The binder covers a largely helical surface on a histidine kinase from Helcococcus, or possibly one domain of that protein. The surface includes an exposed stretch of aliphatic and aromatic side chains, an N-terminal helix, a loop rich in serine and threonine, and several charged residues.

Target sequence: MGILFNKNEEVRTAVKNNFSTDKDYLIVSKYNSTSKSLLKMLISNLWGIYSSSRTFILYFNVDGIYIKEISTSMKSKFNYHSWSDIKNFKSDDKGNKAIISFNYLQKEHSYEVPFDNTKYLKDNKKRYYELNEKDFYM

Starting minibinder, 84 residues: NIKNMNPFQLIYLGYVKQALAFIKAMSPEQFDNWLKDFKAAAKEPGIPPEDARGFAEFLSEALKLATDDETKEQIKKIMAFLAQ

Computed backbone of the complex, before any changes:
């Protein structure tokens, strides 16, 4: 799990500019599922380092999930993932974090939602529970 | 340019440096064995194409920071495999 910085308005602004709201998004890091354990074990130091470096915005609405990788640039685009192409969506609340997983066109997606109470992510937990109450618009 | 980087880019750069340190720490024999195992794992169970592209981009940032020829060659070998 990487540490996420949430002390600037860049993420909130990106969501507002693309979707006209500052709600219904999560700042997450890539989570490698245990189903790929052999791959993780064989390359865990290097691949694990790469995987931990990746930070995303997940934005949820009635149409699906919009995903933007922000670790390399805030100028990357949101990529649309329709609910009709998403299977096995699961949200697992661990108390100090949540794991969101699903299959998009048979490709596994797994993300960690940190519930860190520091200033950089303090609203992530609130947004998660608000989304979970709505079943993530599914 | 580091002075214009947002916090998420700084975290990413830190991981790039960790990856460079990991590669540099391997002997040539350890690297060859690691690369052989990585190639096998990339074929079965496999690496999604978008993750392979992202990994290659990540490694290209490490290449920019590498200072010795052996480490540069090792990074290039991984990237060449990912480009196939």
């Amino acid at each position: 799990m990487g540490i996420l910085f949430n002390k600037n308005e860049e993420v909130r602004t990106a969501v507002k500019n693309n979707f006209s709201t500052d709600k219904d998004y999560l700042i997450v890091s890539k989570y490698n599922s245990t189903s790929k354990s052999l791959l993780k074990m064989l390359i865990s130091n290097l691949w694990g380092i790469y995987s931990s470096s990746r930070t995303f915005i997940l934005y949820f609405n009635v149409d699906g999930i919009y995903i933007k990788e922000i670790s390399t640039s805030m100028k990357s685009k949101f990529n649309y993932h329709s609910w009709s192409d998403i299977k096995n969506f699961k949200s697992d609340d661990k108390g100090n974090k949540a794991i969101i997983s699903f299959n998009y066109l048979q490709k596994e997606h797994s993300y960690e939602v940190p519930f860190d109470n520091t200033k950089y992510l303090k609203d992530n937990k609130k947004r998660y529970y608000e989304l979970n109450e709505k079943d993530f618009y599914m | 340019n580091i002075k214009n980087m947002n916090p998420f880019q700084l975290i990413y750069l830190g991981y790039v440096k960790q990856a460079l340190a990991f590669i540099k720490a391997m002997s040539p024999e350890q690297f060859d064995n690691w690369l052989k195992d990585f190639k096998a794992a990339a074929k079965e169970p496999g690496i999604p194409p978008e993750d392979a592209r992202g990994f290659a981009e990540f490694l290209s940032e490490a290449l920019k920071l590498a200072t010795d020829d052996e480490t540069k060659e090792q990074i290039k070998k991984i990237m060449a495999f990912l480009a196939q």

All structures and outcomes here are computed by a predictive model, and none is measured. Each design makes substitutions in the running best, initially the starting minibinder, and is compared with it.

Binder P48 sits in the loop before helix 3 and has no steady contact with the target. Would you keep the P48D design or drop it?

Prediction: Keep it; modelled binding improves, and this becomes the running best. D48 forms a salt bridge with target K107, while binder F38 gains contact with target W47. Pairing a carboxylate with the lysine is a plausible source of the gain.

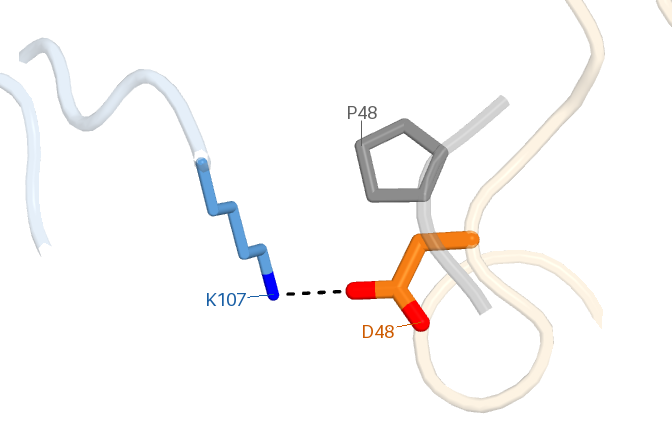
P48D beside target K107, with the old side chain in gray, the new one in orange and the target's residues in blue. These views use one predicted model apiece and draw its polar contacts as dashes; the discussion ignores those that don't recur across predictions.

Binder F55, in helix 3, rests against target L46, W47 and Y50. Is the F55M design expected to bind the target worse?

Prediction: No, about equally, so the running best stays. M55 touches the same residues, though a backbone hydrogen bond to target Y50 is lost. A flexible, nonpolar methionine can apparently stand in for the ring.

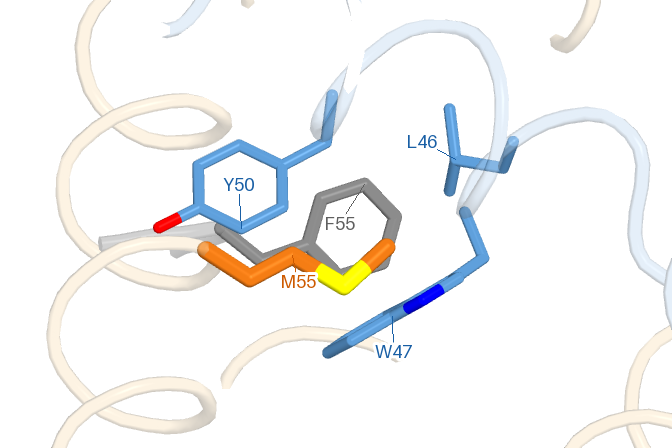
F55M with target L46, W47 and Y50.

D48P/E61K/E70Q removes the aspartate paired with target K107 and changes glutamates in binder helices 3 and 4 that have no steady target contact. Might this make a weaker binder in the model?

Prediction: Not weaker, just about equivalent, and the running best is unchanged. The salt bridge disappears, and none of the new residues engages the target. The contacts do not explain why undoing P48D costs nothing evident in this combination.

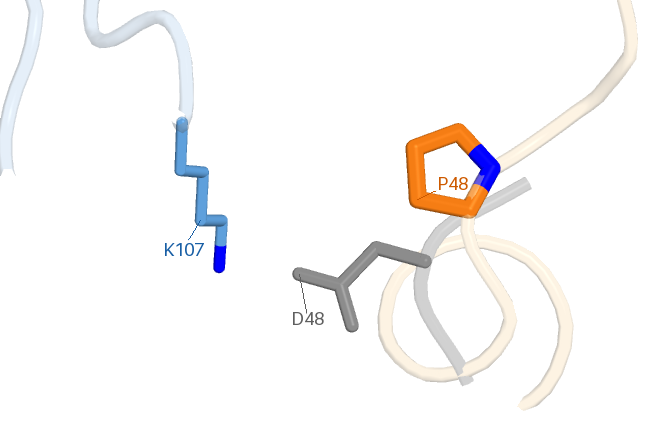
D48P with target K107.

F55D puts an aspartate where the binder's ring meets target L46, W47 and Y50. Would it be expected to hurt how the binder sticks?

Prediction: Yes, it is predicted to hurt badly, and it is dropped. The model cannot place this binder with confidence, so there are no new contacts to read. Burying a charge against these hydrophobic side chains is probably too costly.

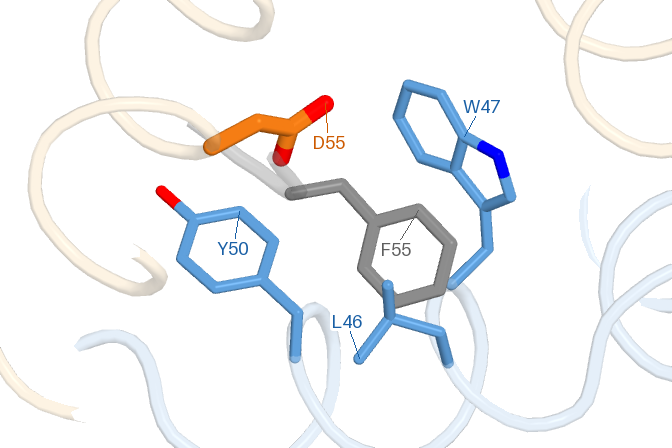
F55D with target L46, W47 and Y50.

Binder D51, in helix 3, touches target W47, makes a backbone hydrogen bond to Y50 and forms a salt bridge with R54. Does D51E improve predicted recognition of the target?

Prediction: No; recognition is essentially unaffected, and D51 stays. Glutamate preserves these interactions, which suggests that the site accepts a longer side chain with the same charge.

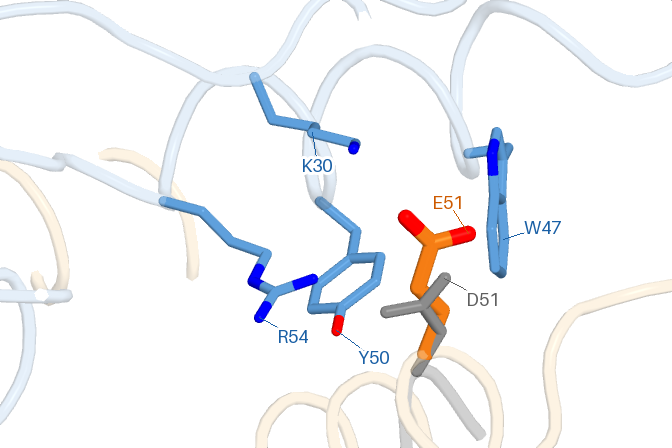
D51E with target K30, W47, Y50 and R54.

Binder D37, in helix 2, has no steady target contact in the running best. Would you keep the D37Q design or drop it?

Prediction: Keep it; computed binding improves, and the running best now carries D37Q/P48D. Q37 lies against target M41, and binder P45 reaches target K36. A longer, neutral side chain may suit the neighborhood of a methionine better than a short, charged one.

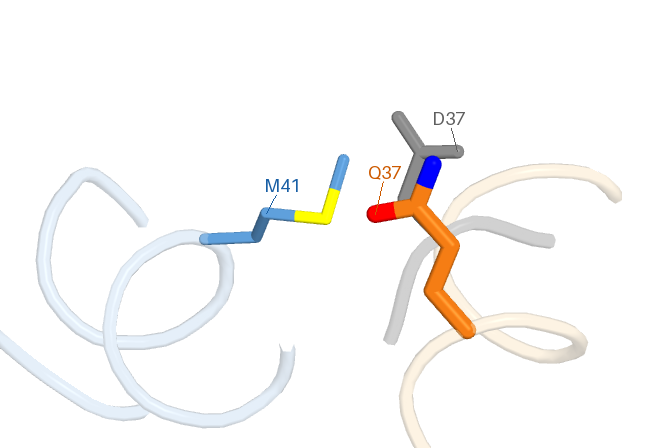
D37Q with target M41.

Binder Q18, in helix 1, touches target I49. Binder L35, in helix 2, has no steady target contact, and F55 meets target L46, W47 and Y50. Is Q18K/L35F/F55M expected to bind worse?

Prediction: Yes, worse, so it is set aside. K18 still touches target I49 and F35 finds no partner, but M55 misses target L46, and binder I23, W34 and F38 lose contacts. A bulkier residue at 35 might disturb the helices, though no single substitution can be blamed.

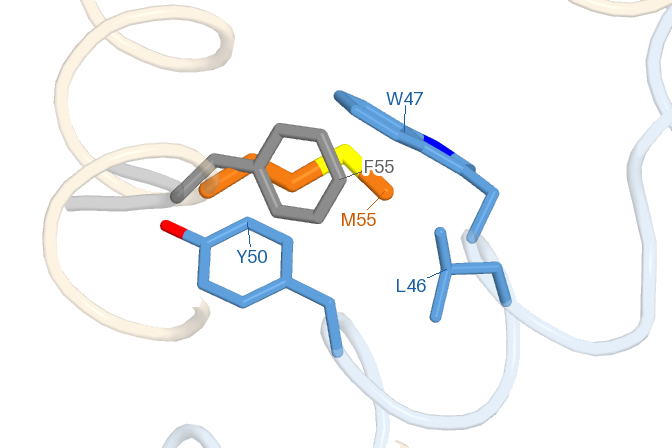
F55M in the Q18K/L35F/F55M design, with target L46, W47 and Y50.

L35F/P45A/F55M combines the same changes at 35 and 55 with replacement of a binder loop proline that touches target K36 and L39. Can you tell whether this makes a weaker binder in the model?

Prediction: Yes, a weaker binder is expected, and the running best holds. The binder shifts, and A45 only grazes target S37 and M41. Binder E44 gains a salt bridge with target K40, but F22, W34 and F38 of the binder lose contacts. Either a looser loop or the added bulk at 35 could contribute.

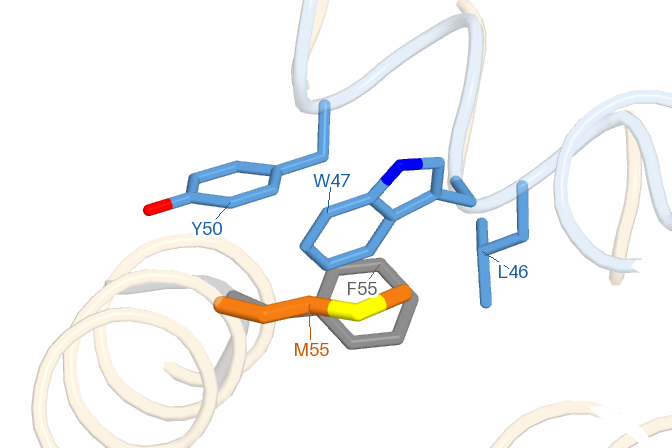
F55M in the L35F/P45A/F55M design, with target L46, W47 and Y50.

Q18K/F55M/E57N changes the binder residues facing target I49 and the L46, W47 and Y50 patch, along with binder E57, a helix 3 residue without steady target contact. Would it be expected to hurt how the binder sticks?

Prediction: No, it should actually help, and all three substitutions join the running best. K18 and M55 keep their predecessors' partners, and N57 stays clear of the target. Binder F38 now meets target I43 and binder L59 meets target L46, although other contacts go. Compared with Q18K/L35F/F55M, the benefit could come from retaining L35, adding E57N, or both.

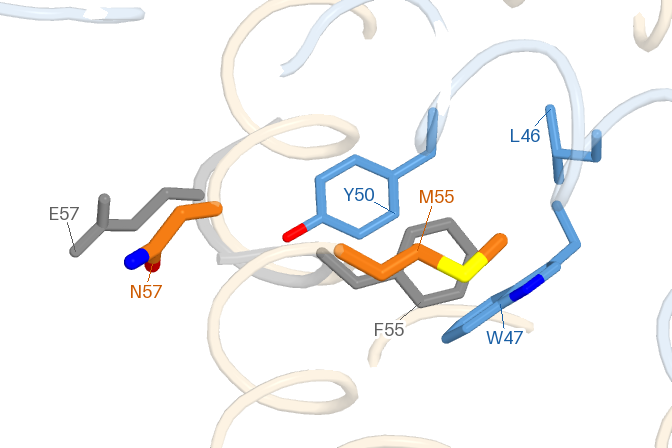
F55M and E57N with target L46, W47 and Y50.

Binder M55 now lies against target L46, W47 and Y50. Does M55A improve predicted recognition of the target?

Prediction: No, recognition worsens, and M55 stays. Alanine still touches target W47 and Y50 but cannot reach L46. Together with the results for phenylalanine, methionine and aspartate, this suggests a need for nonpolar bulk.

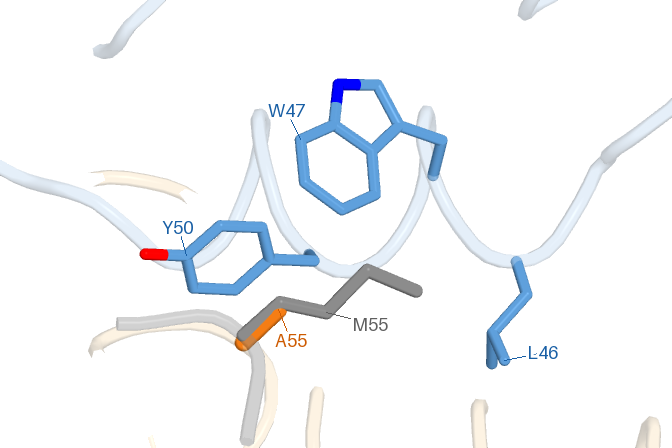
M55A with target L46, W47 and Y50.

Binder F8, in helix 1, nestles among target V11, I27, T55, I70 and Y120. Binder Q37 now only brushes target I43, and D48 pairs with target K107. Would you keep F8L/Q37L/D48L or drop it?

Prediction: Drop it; modelled binding suffers greatly. L8 touches target K7, I70 and Y120 but loses V11, I27 and T55, while binder L37 makes only glancing contact. The salt bridge from 48 is gone, and binder Q9 lets go of target T72. An underfilled pocket and the missing charge may both matter.

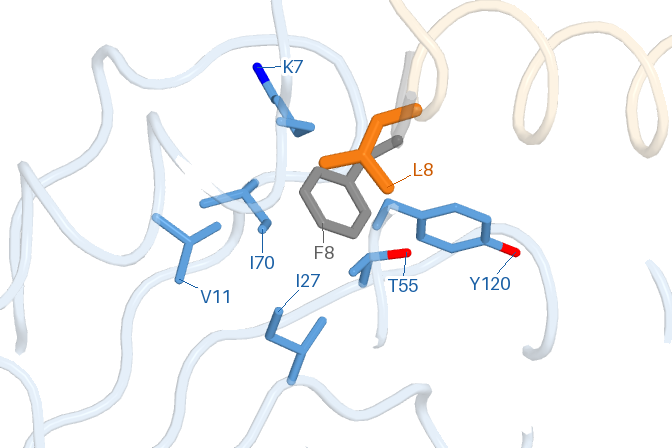
F8L with target K7, V11, I27, T55, I70 and Y120.

Binder Q9, in helix 1, lies against target T72 and hydrogen bonds to its backbone. Is the Q9T design expected to bind worse?

Prediction: Yes, worse, so Q9 is retained. T9 hydrogen bonds to the backbone of target S71 instead. The shorter, branched threonine probably cannot span the distance to target T72, and its new bonds do not seem to compensate.

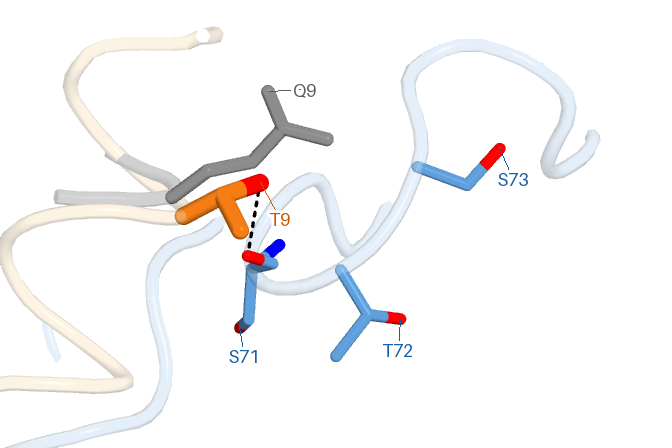
Q9T with target S71, T72 and S73.

D48N gives the binder an amide in place of the loop carboxylate that pairs with target K107. Might this make a weaker binder in the model?

Prediction: Yes, a weaker binder is predicted, and D48 stays. N48 has no steady target contact despite its similar size. This points to a benefit from the charge, although the level result for D48P/E61K/E70Q suggests that its value depends on the rest of the sequence.

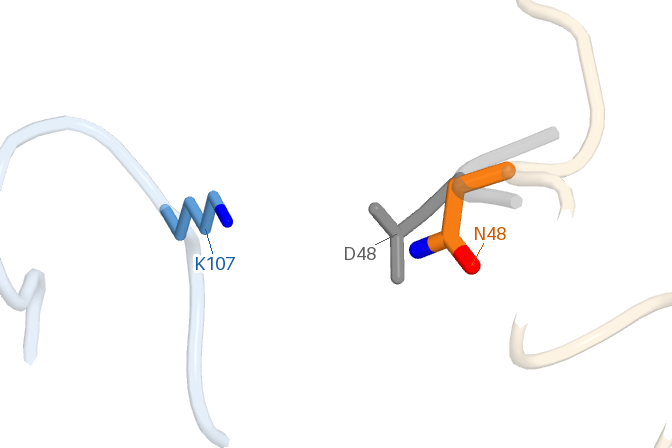
D48N with target K107.

Binder F58, in helix 3, covers target I49, Y50 and S53. Would F58M be expected to hurt how the binder sticks?

Prediction: Yes, it is predicted to hurt a great deal, and F58 stays. M58 keeps target I49 and Y50 but loses S53, and binder I47 parts from target W47. The broad, rigid ring may provide a fit that methionine cannot, even though the same exchange is tolerated at 55.

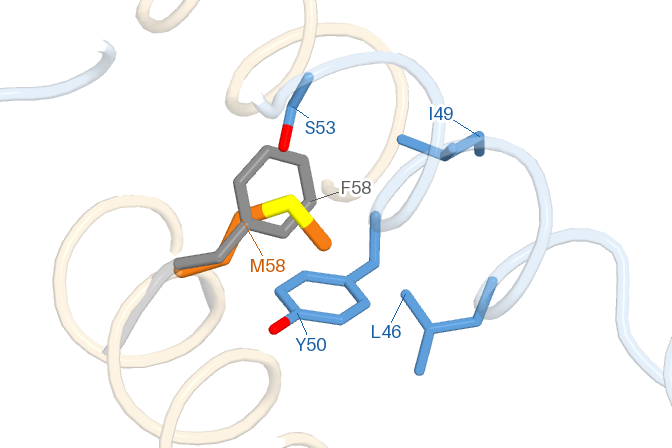
F58M with target L46, I49, Y50 and S53.

In binder helix 1, P7 touches target K7 and Y120, and F8 occupies the pocket around target V11, I27 and I70. Binder W34, in helix 2, leans on target L46. Does P7E/F8D/W34N improve predicted recognition?

Prediction: No, recognition worsens sharply, and the design is discarded. The binder shifts, with E7 hardly touching the target and N34 moving to target L42. D8 leaves the pocket for a salt bridge with target K7, close to the like charge of target E10. Lost hydrophobic packing is a likely cause, but the substitutions cannot be judged separately.

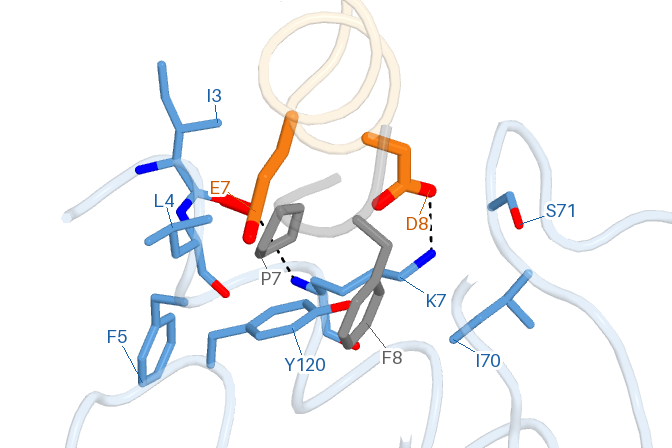
F8D and P7E with target residues including F5, K7, I70 and Y120.

In the running best, binder D51 touches target W47 and forms salt bridges with target R54 and K107. Would you keep the D51N design or drop it?

Prediction: Drop it; computed binding suffers. N51 still touches target W47 and hydrogen bonds to R54, but the salt bridges vanish. Since glutamate is tolerated here and asparagine is less favorable, negative charge seems to matter more than exact length.

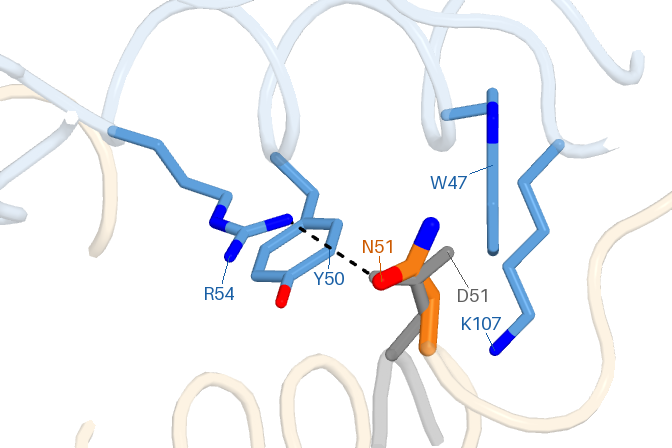
D51N with target W47, Y50, R54 and K107.

The best design overall carries Q18K/D37Q/P48D/F55M/E57N and is predicted to bind far better than the starting minibinder.

Final sequence: NIKNMNPFQLIYLGYVKKALAFIKAMSPEQFDNWLKQFKAAAKEPGIDPEDARGMANFLSEALKLATDDETKEQIKKIMAFLAQ

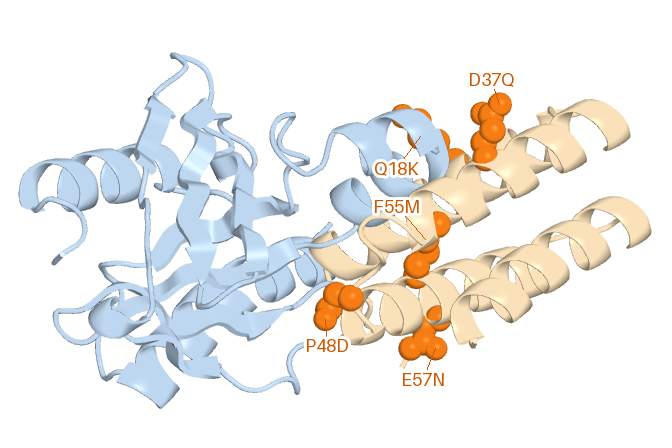
The whole final complex, with the target in pale blue, the binder in pale orange and the side chains that differ from the start as orange spheres.

Against this target, the predictions favor large nonpolar side chains over the helix bearing L46, W47, I49 and Y50. Binder position 55 accepts phenylalanine or methionine, while 58 strongly prefers phenylalanine to methionine. They also favor keeping binder F8 in the pocket around target V11, I27 and I70, and binder W34 on target L46, although these two are changed only alongside other substitutions.

Around that core, the predictions favor an acid at binder 51 facing target R54 and K107, and an aspartate at 48 facing the same lysine. Glutamine is preferred at binder 9, where it reaches the backbone of target T72, and does better than aspartate at 37. Q18K and E57N are supported only together with F55M.

The changes to avoid in the binder are a small or acidic residue at 55, loss of the rings at 8 and 58, threonine at 9, and amides in place of the acids at 48 and 51. L35F is also suspect, since both designs that carry it are predicted to bind worse.